Substitutions in a nanobody against a Mollicutes NUDIX hydrolase

A leucine on one strand of the target, a NUDIX family hydrolase from Mollicutes, is touched by all three CDR loops of the starting nanobody. Around it lie hydrophobic patches and several acidic side chains. Every structure and binding effect here is inferred by computation, and none is measured.

Target sequence: MKIKQVVGIAFIENNKLLIVQSRNSSKTNSYTFIGGGVEEGETLVEAAKREVSEEIHSGFTIKDEELELVFEKTEQAASDPNLTISMHVFLAHKKINVPLIPNNEILIYHWYSMDEDYNVSNSIRDFLEYAKENNIIANDLKR

Starting nanobody, numbered sequentially rather than by an antibody scheme: QVQLQESGGGLVQPGGSLRLSCAASGTIFRLDSLGWYRQAPGKERELVASIIGFGNTKYAESVEGRFTISRDNVKNTLYLQMNSLKPEDTAMYYCRDIVRNSWGQGTQVTVSS

Predicted structure:
Amino acid sequence: MKIKQVVGIAFIENNKLLIVQSRNSSKTNSYTFIGGGVEEGETLVEAAKREVSEEIHSGFTIKDEELELVFEKTEQAASDPNLTISMHVFLAHKKINVPLIPNNEILIYHWYSMDEDYNVSNSIRDFLEYAKENNIIANDLKR
Amino acid sequence: QVQLQESGGGLVQPGGSLRLSCAASGTIFRLDSLGWYRQAPGKERELVASIIGFGNTKYAESVEGRFTISRDNVKNTLYLQMNSLKPEDTAMYYCRDIVRNSWGQGTQVTVSS
């Protein structure tokens, strides 16, 4: 019945996805996308740009044209069966050229490879399967 | 900003076909998340069809199998092919850049004998 809009931003470098652990997700040792809830009055791309600035570095900016909406998933929130999460995943077309330093929101940053044993969110698992099918990852030859 | 202009609406008989176009202009980098919406008099605007990313499409149940969304990234144009039209498809049709929440002005589709 109630729907919460959430954005996630996929940074992929060297066939690895940037995953993070926030203070909240640290309680279950889980990892998620860079991202968060869409605020009242924001468009999806505005939320994505804000979350990148908040979670990576305030001086690291990303332009509209550097974000591409590539994946969506709707699921019931684990904590509330009357809450539906609508996840919107943007592929980022800009490499991270700043240090990834823990802050008030993000405790851990990790470049995730699918063969690693991390407790990633279901959205990350489903996104990575989609990304392989669409040659976003894993089809890039190492040279 | 992207500006959107719909065309191709009109009056058709039940069972007929129309092809709607949505031309994008302005500062265009990529139109990768686009949708068609419709609003009948006295009703809320509803999603008809959307296309995102690498061609992942979604359709309202009421139009599935009859309508086809497509896009031409060279012409920066979104299309809606509407077949087997019914009176209940009568509405103002709008295109939308989903992630930027930008709307066109709409094109009227009327299905009447």
């Amino acid at each position: 019945m109630k729907i919460k809009q959430v954005v996630g931003i996929a940074f992929i470098e060297n066939n690895k996805l940037l995953i993070v652990q926030s203070r909240n997700s640290s309680k279950t040792n889980s990892y998620t996308f860079i991202g968060g809830g869409v605020e009242e009055g924001e468009t999806l791309v505005e939320a994505a740009k804000r979350e990148v600035s908040e979670e990576i570095h305030s001086g690291f900016t990303i332009k509209d044209e550097e974000l591409e909406l590539v994946f969506e998933k709707t699921e019931q929130a684990a904590s509330d069966p009357n809450l539906t999460i609508s996840m919107h995943v943007f592929l980022a077309h800009k490499k991270i050229n700043v240090p990834l330093i823990p802050n008030n929101e993000i405790l851990i940053y990790h470049w995730y490879s699918m063969d690693e044993d991390y407790n990633v969110s279901n959205s990350i698992r489903d996104f990575l399967e989609y990304a392989k099918e669409n040659n976003i990852i894993a089809n890039d030859l190492k040279r | 900003q992207v500006q959107l202009q719909e065309s191709g609406g009109g009056l058709v008989q039940p069972g007929g076909s129309l092809r709607l176009s949505c031309a994008a202009s302005g500062t265009i980098f990529r139109l990768d998340s686009l949708g068609w919406y419709r609003q009948a008099p006295g009703k809320e605007r509803e999603l008809v069809a959307s296309i995102i990313g690498f061609g992942n499409t979604k359709y309202a149940e009421s139009v599935e199998g009859r309508f086809t969304i497509s896009r031409d990234n060279v012409k920066n144009t979104l299309y809606l092919q509407m077949n087997s039209l019914k009176p209940e498809d009568t509405a103002m049709y709008y295109c939308r850049d989903i992630v930027r929440n930008s709307w066109g002005q709409g094109t009227q589709v009327t299905v009447s004998s």

That leucine is target L69. CDR1 sits by target E65 and E68, CDR2 runs along L69 to E72 and reaches Y130, and CDR3 meets L44, V45 and D64.

1. I52→F enlarges a CDR2 residue that rests against target L69, F71 and E72. If tested, it should come out far behind the starting design. No reliable binding mode emerges, perhaps because the rigid ring cannot fit against the strand.

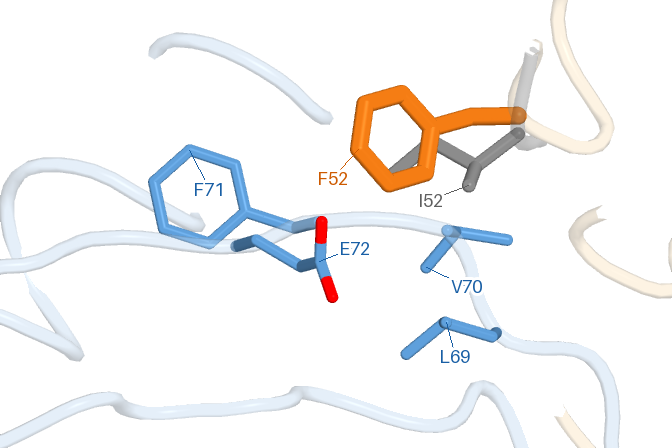
I52→F overlaid on the earlier pose, with the old side chain gray, the new one orange and target L69 to E72 blue. The close-ups each come from a single predicted structure, whose polar contacts are dashed; a bond that most other predictions lack is treated as absent in the text.

2. S33→R/N56→L changes a CDR1 serine lying against target L69 and a CDR2 asparagine that grazes target Y130. With this pair, predicted binding weakens sharply. The nanobody has no convincing placement; arginine may crowd the leucine, though either substitution could be responsible.

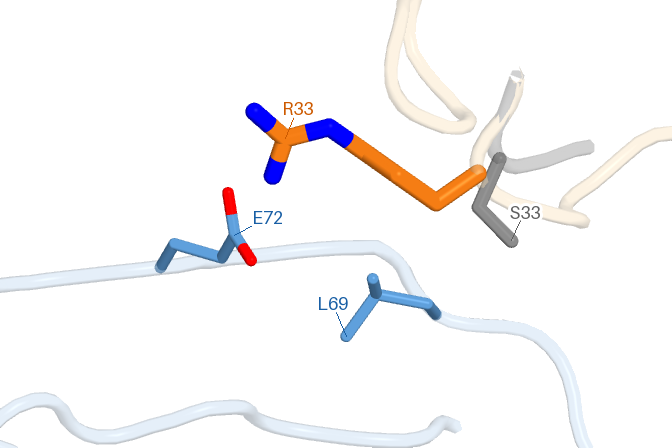
S33→R overlaid on the earlier pose, near target L69 and E72.

3. F54→Y adds a hydroxyl to the CDR2 ring nestled among target V70, Y130, N134 and I136. Carrying it, the binder is about unchanged in predicted binding. Tyrosine keeps the same partners, suggesting that the ring does the work, and F54 stays.

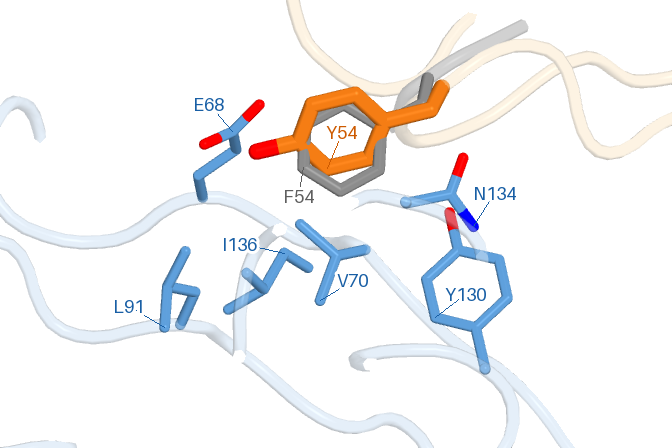
F54→Y among target V70, Y130, N134 and I136.

4. S33→R/F54→I replaces both that ring and the serine beside target L69. Compared with the starting design, it is predicted to reduce affinity greatly. No clear pose remains, and the cost of losing the ring cannot be separated from that of adding arginine.

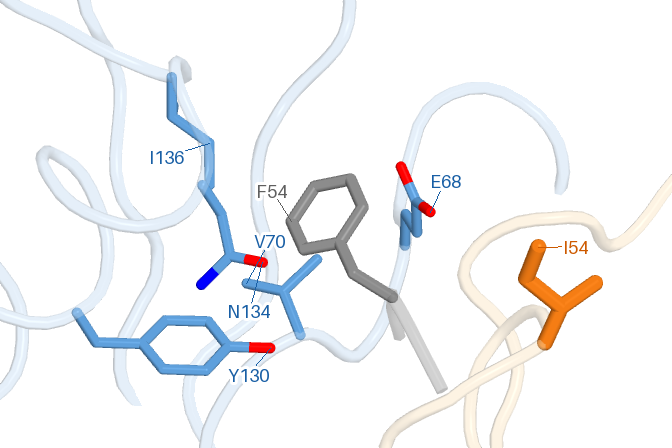
F54→I overlaid on the earlier pose, near target V70, Y130 and I136.

5. G53→H/N101→T alters a CDR2 glycine whose backbone hydrogen-bonds to that of target L69, and a CDR3 residue that brushes target T43. The variant shows much weaker computed binding. Its placement is uncertain, plausibly because a side chain at 53 obstructs the backbone pairing, although the threonine may contribute.

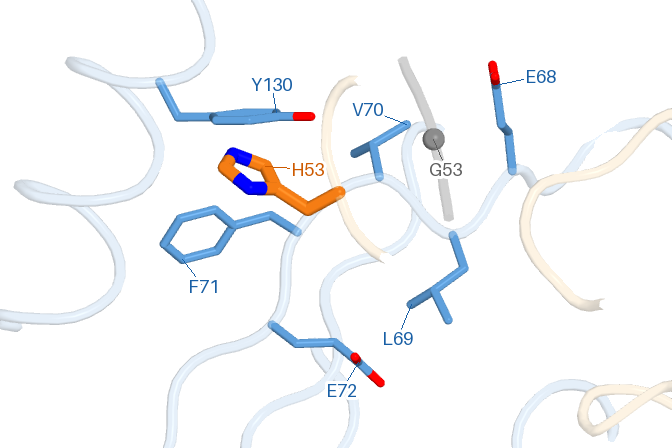
G53→H overlaid on the earlier pose, beside target E68 to E72 and Y130.

6. V99→I extends a CDR3 residue that contacts target L44, V45, L69 and F90 while its backbone hydrogen-bonds to T43, L44 and V45. If tested, it should come out ahead of the starting design. Isoleucine keeps those bonds and the packing, except against L44, so its extra carbon probably fills the hydrophobic patch better. This becomes the best design so far.

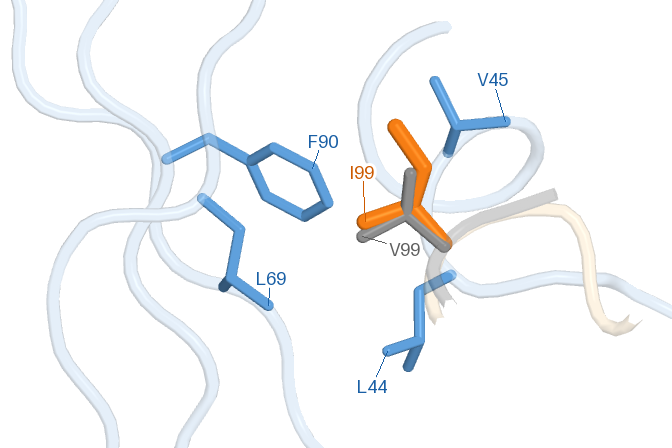
V99→I among target L44, V45, L69 and F90.

7. S33→A removes the hydroxyl from the serine against target L69. With it, modelled binding falls far below the best design so far. No dependable pose is found. The hydroxyl may matter to this version of CDR1, but the contacts do not explain the loss.

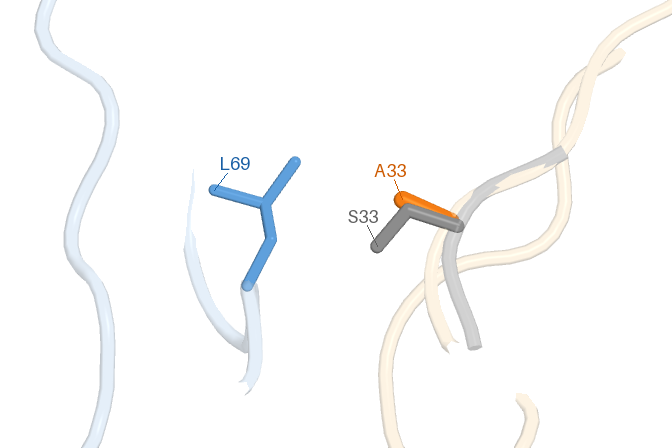
S33→A overlaid on the earlier pose, beside target L69.

8. S33→T/I98→F enlarges the same serine and a CDR3 residue that only skims target L44 and L69. Carrying both, the binder is severely impaired in predicted binding. It finds no settled position, possibly because one or both side chains crowd target L69.

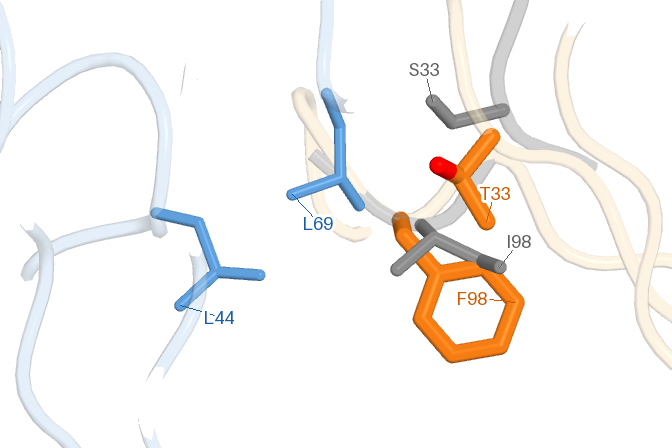
S33→T/I98→F overlaid on the earlier pose, near target L44 and L69.

9. R100→I removes the CDR3 arginine that forms a salt bridge with target D64. Compared with the best design so far, it is predicted to reduce affinity greatly. The complex becomes uncertain, likely because isoleucine offers the carboxylate neither a charge nor a hydrogen bond.

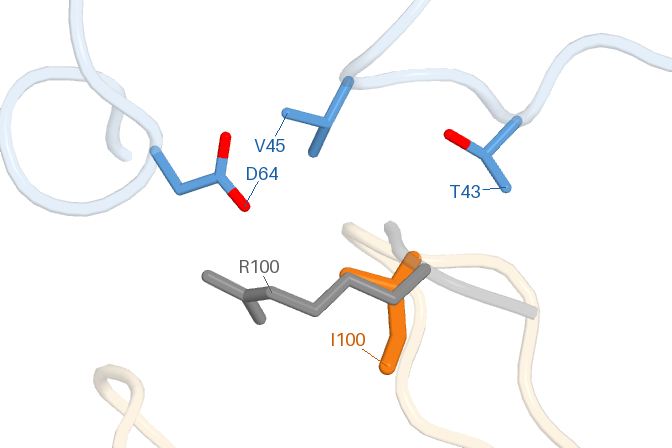
R100→I near target T43, V45 and D64.

10. R100→Y puts a polar aromatic in place of the same partner of target D64. This variant shows greatly reduced computed binding. Tyrosine hydrogen-bonds to D64 and leans on target V45, while binder I52 loses target L69 and binder I99 loses its bond to target T43. A neutral hydrogen bond seems a poor replacement for the charge pair.

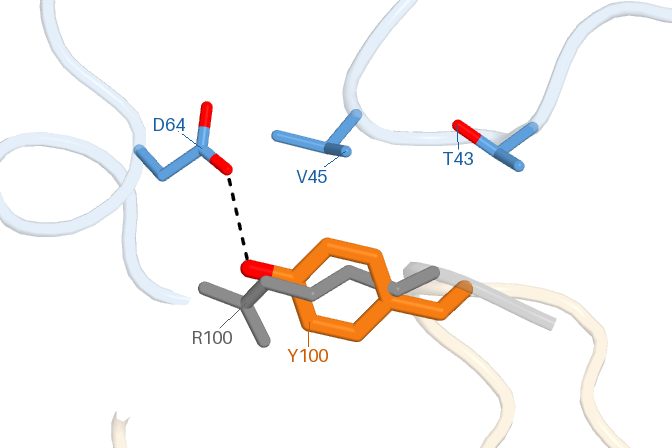
R100→Y near target T43, V45 and D64.

11. I52→L/I99→W changes two isoleucines, the first now against target L69, V70 and F71, the second against V45, L69 and F90. If tested, it should land far behind the best design so far. There is no reliable pose. Tryptophan may overfill its patch, though leucine's different branching could also hurt.

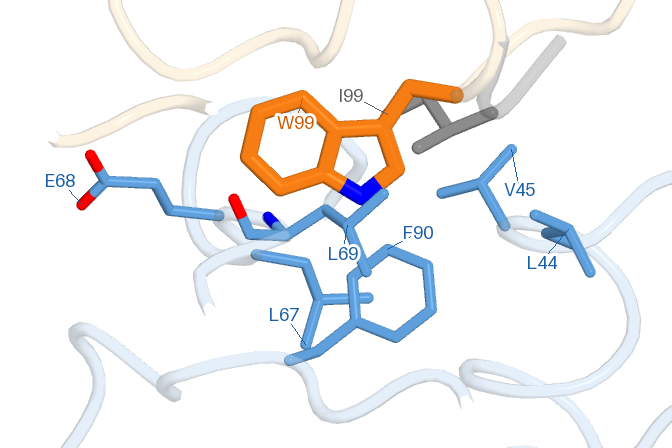
I99→W overlaid on the earlier pose, near target L44, V45, L69 and F90.

12. R30→Q/I99→W pairs that tryptophan with the loss of a CDR1 arginine that touches target E68 and hydrogen-bonds to the backbone of target E65. With these, predicted binding drops steeply. Placement is again unresolved, which fits excess bulk at 99 without isolating it.

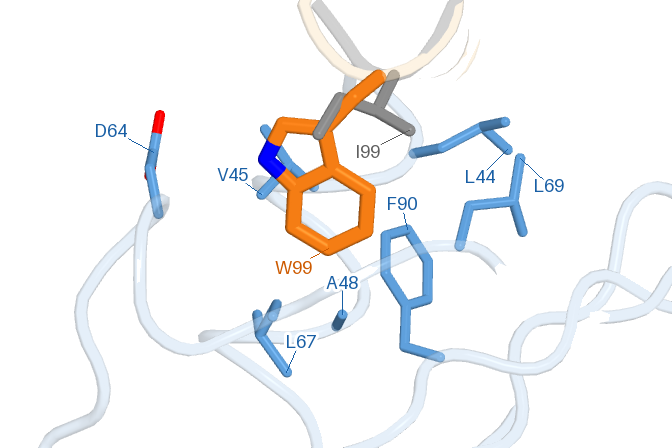
I99→W overlaid on the earlier pose, near target V45, A48, L67 and F90.

13. R30→K keeps the positive charge beside target E65 and E68 on a shorter side chain. Carrying it, the binder is expected to bind less well than the best design so far. Lysine loses the backbone bond and scarcely reaches E68, and binder I52 loses target F71. In this loop, arginine's reach and hydrogen bonding appear to matter beyond its charge.

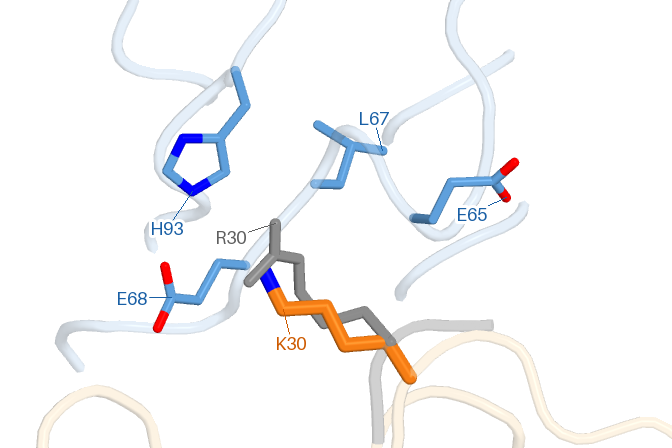
R30→K near target E65, L67, E68 and H93.

14. D32→L/S33→A replaces a CDR1 aspartate close to the like-charged target E68 and trims the serine on target L69. Compared with the best design so far, it is predicted to enhance affinity greatly. L32 makes no steady contact, and A33 still rests on L69. Binder I28 now meets target E65, and binder L31 meets E65 and E68, although the hydrogen bonds from binder R30 to E65 and binder I99 to target T43 disappear. Since S33→A alone fares badly, D32→L makes the difference, probably by relieving repulsion and letting the loop settle. Whether alanine helps alongside it is unknown. Both are carried forward.

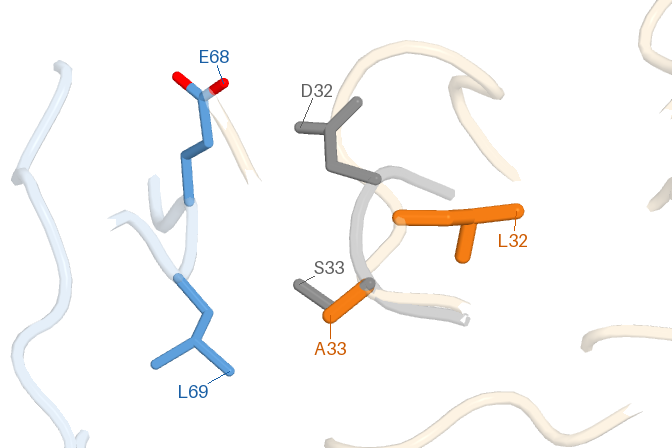
D32→L/S33→A beside target E68 and L69.

15. L31→P/F54→L changes the CDR1 leucine on target E65 and E68, and the CDR2 ring now against target V70, L91, N134 and I136. The variant shows much weaker modelled binding than the best design so far. The pose shifts: P31 hardly touches E68, L54 keeps only N134, and binder I28, G53 and R100 also lose contacts. Proline may distort CDR1, leucine may underfill the ring's patch, or both.

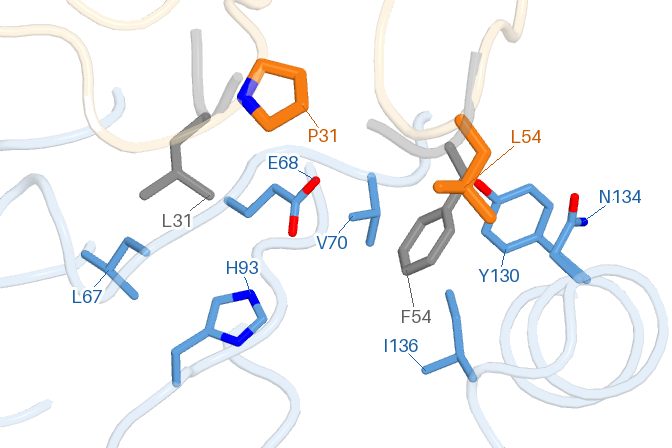
L31→P/F54→L with target E68, V70, N134 and I136.

16. T27→H/I99→H alters a CDR1 residue that grazes target E65 and the CDR3 isoleucine seated on target V45, L69 and F90. If tested, it should finish far behind the best design so far. No trustworthy pose results. A polar ring probably suits that hydrophobic patch poorly, though neither substitution is tried alone.

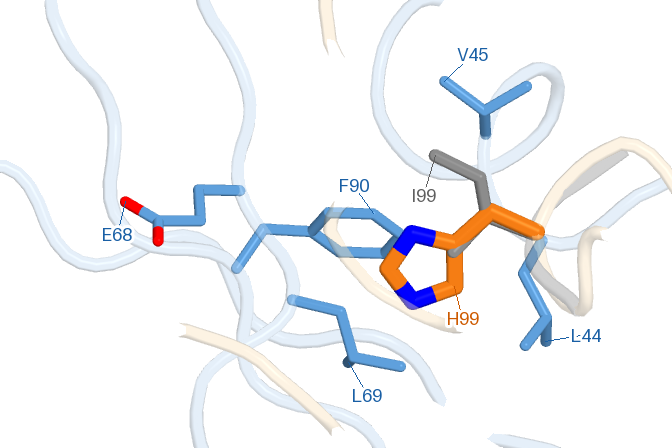
I99→H overlaid on the earlier pose, near target L44, V45, L69 and F90.

The best design overall is variant 14, carrying D32→L/S33→A/V99→I. Its interface is modelled with confidence, and it is predicted to bind far better than the start.

Final sequence: QVQLQESGGGLVQPGGSLRLSCAASGTIFRLLALGWYRQAPGKERELVASIIGFGNTKYAESVEGRFTISRDNVKNTLYLQMNSLKPEDTAMYYCRDIIRNSWGQGTQVTVSS

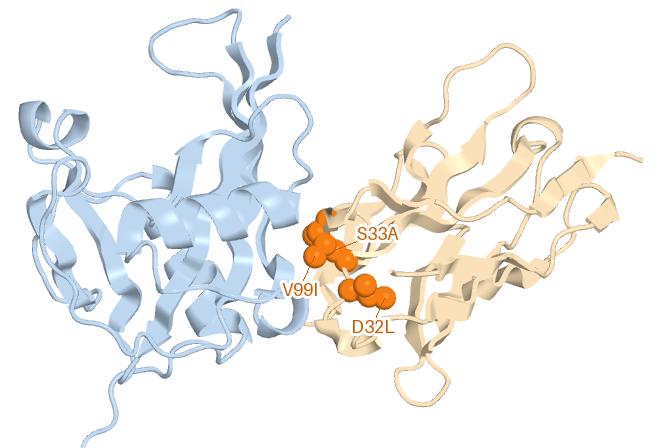
The final complex, with the target pale blue, the binder pale orange and the side chains of D32→L/S33→A/V99→I as orange spheres.

The predictions favor a binder that surrounds target L69 with modestly sized hydrophobic side chains and backbone hydrogen bonds. In CDR3, that means isoleucine at 99 for target V45, L69 and F90, and arginine at 100 for target D64. In CDR2, they favor keeping isoleucine at 52, glycine at 53 against the strand, and an aromatic ring at 54, where phenylalanine and tyrosine do about equally well. Binder K58 also forms a salt bridge with target E72 in the final model, though it is never varied.

In CDR1, they favor uncharged leucine at 32 together with alanine at 33, leaving binder I28 and L31 to lie against the target's glutamates. They argue against an acid near target E68, alanine at 33 while D32 remains, lysine at 30 in that same loop, and losing the charge at 100. Larger residues at 33, rings at 52, 53 or 99, and aliphatic replacements at 54 also look unfavorable, although except at 52 that evidence comes only from paired substitutions.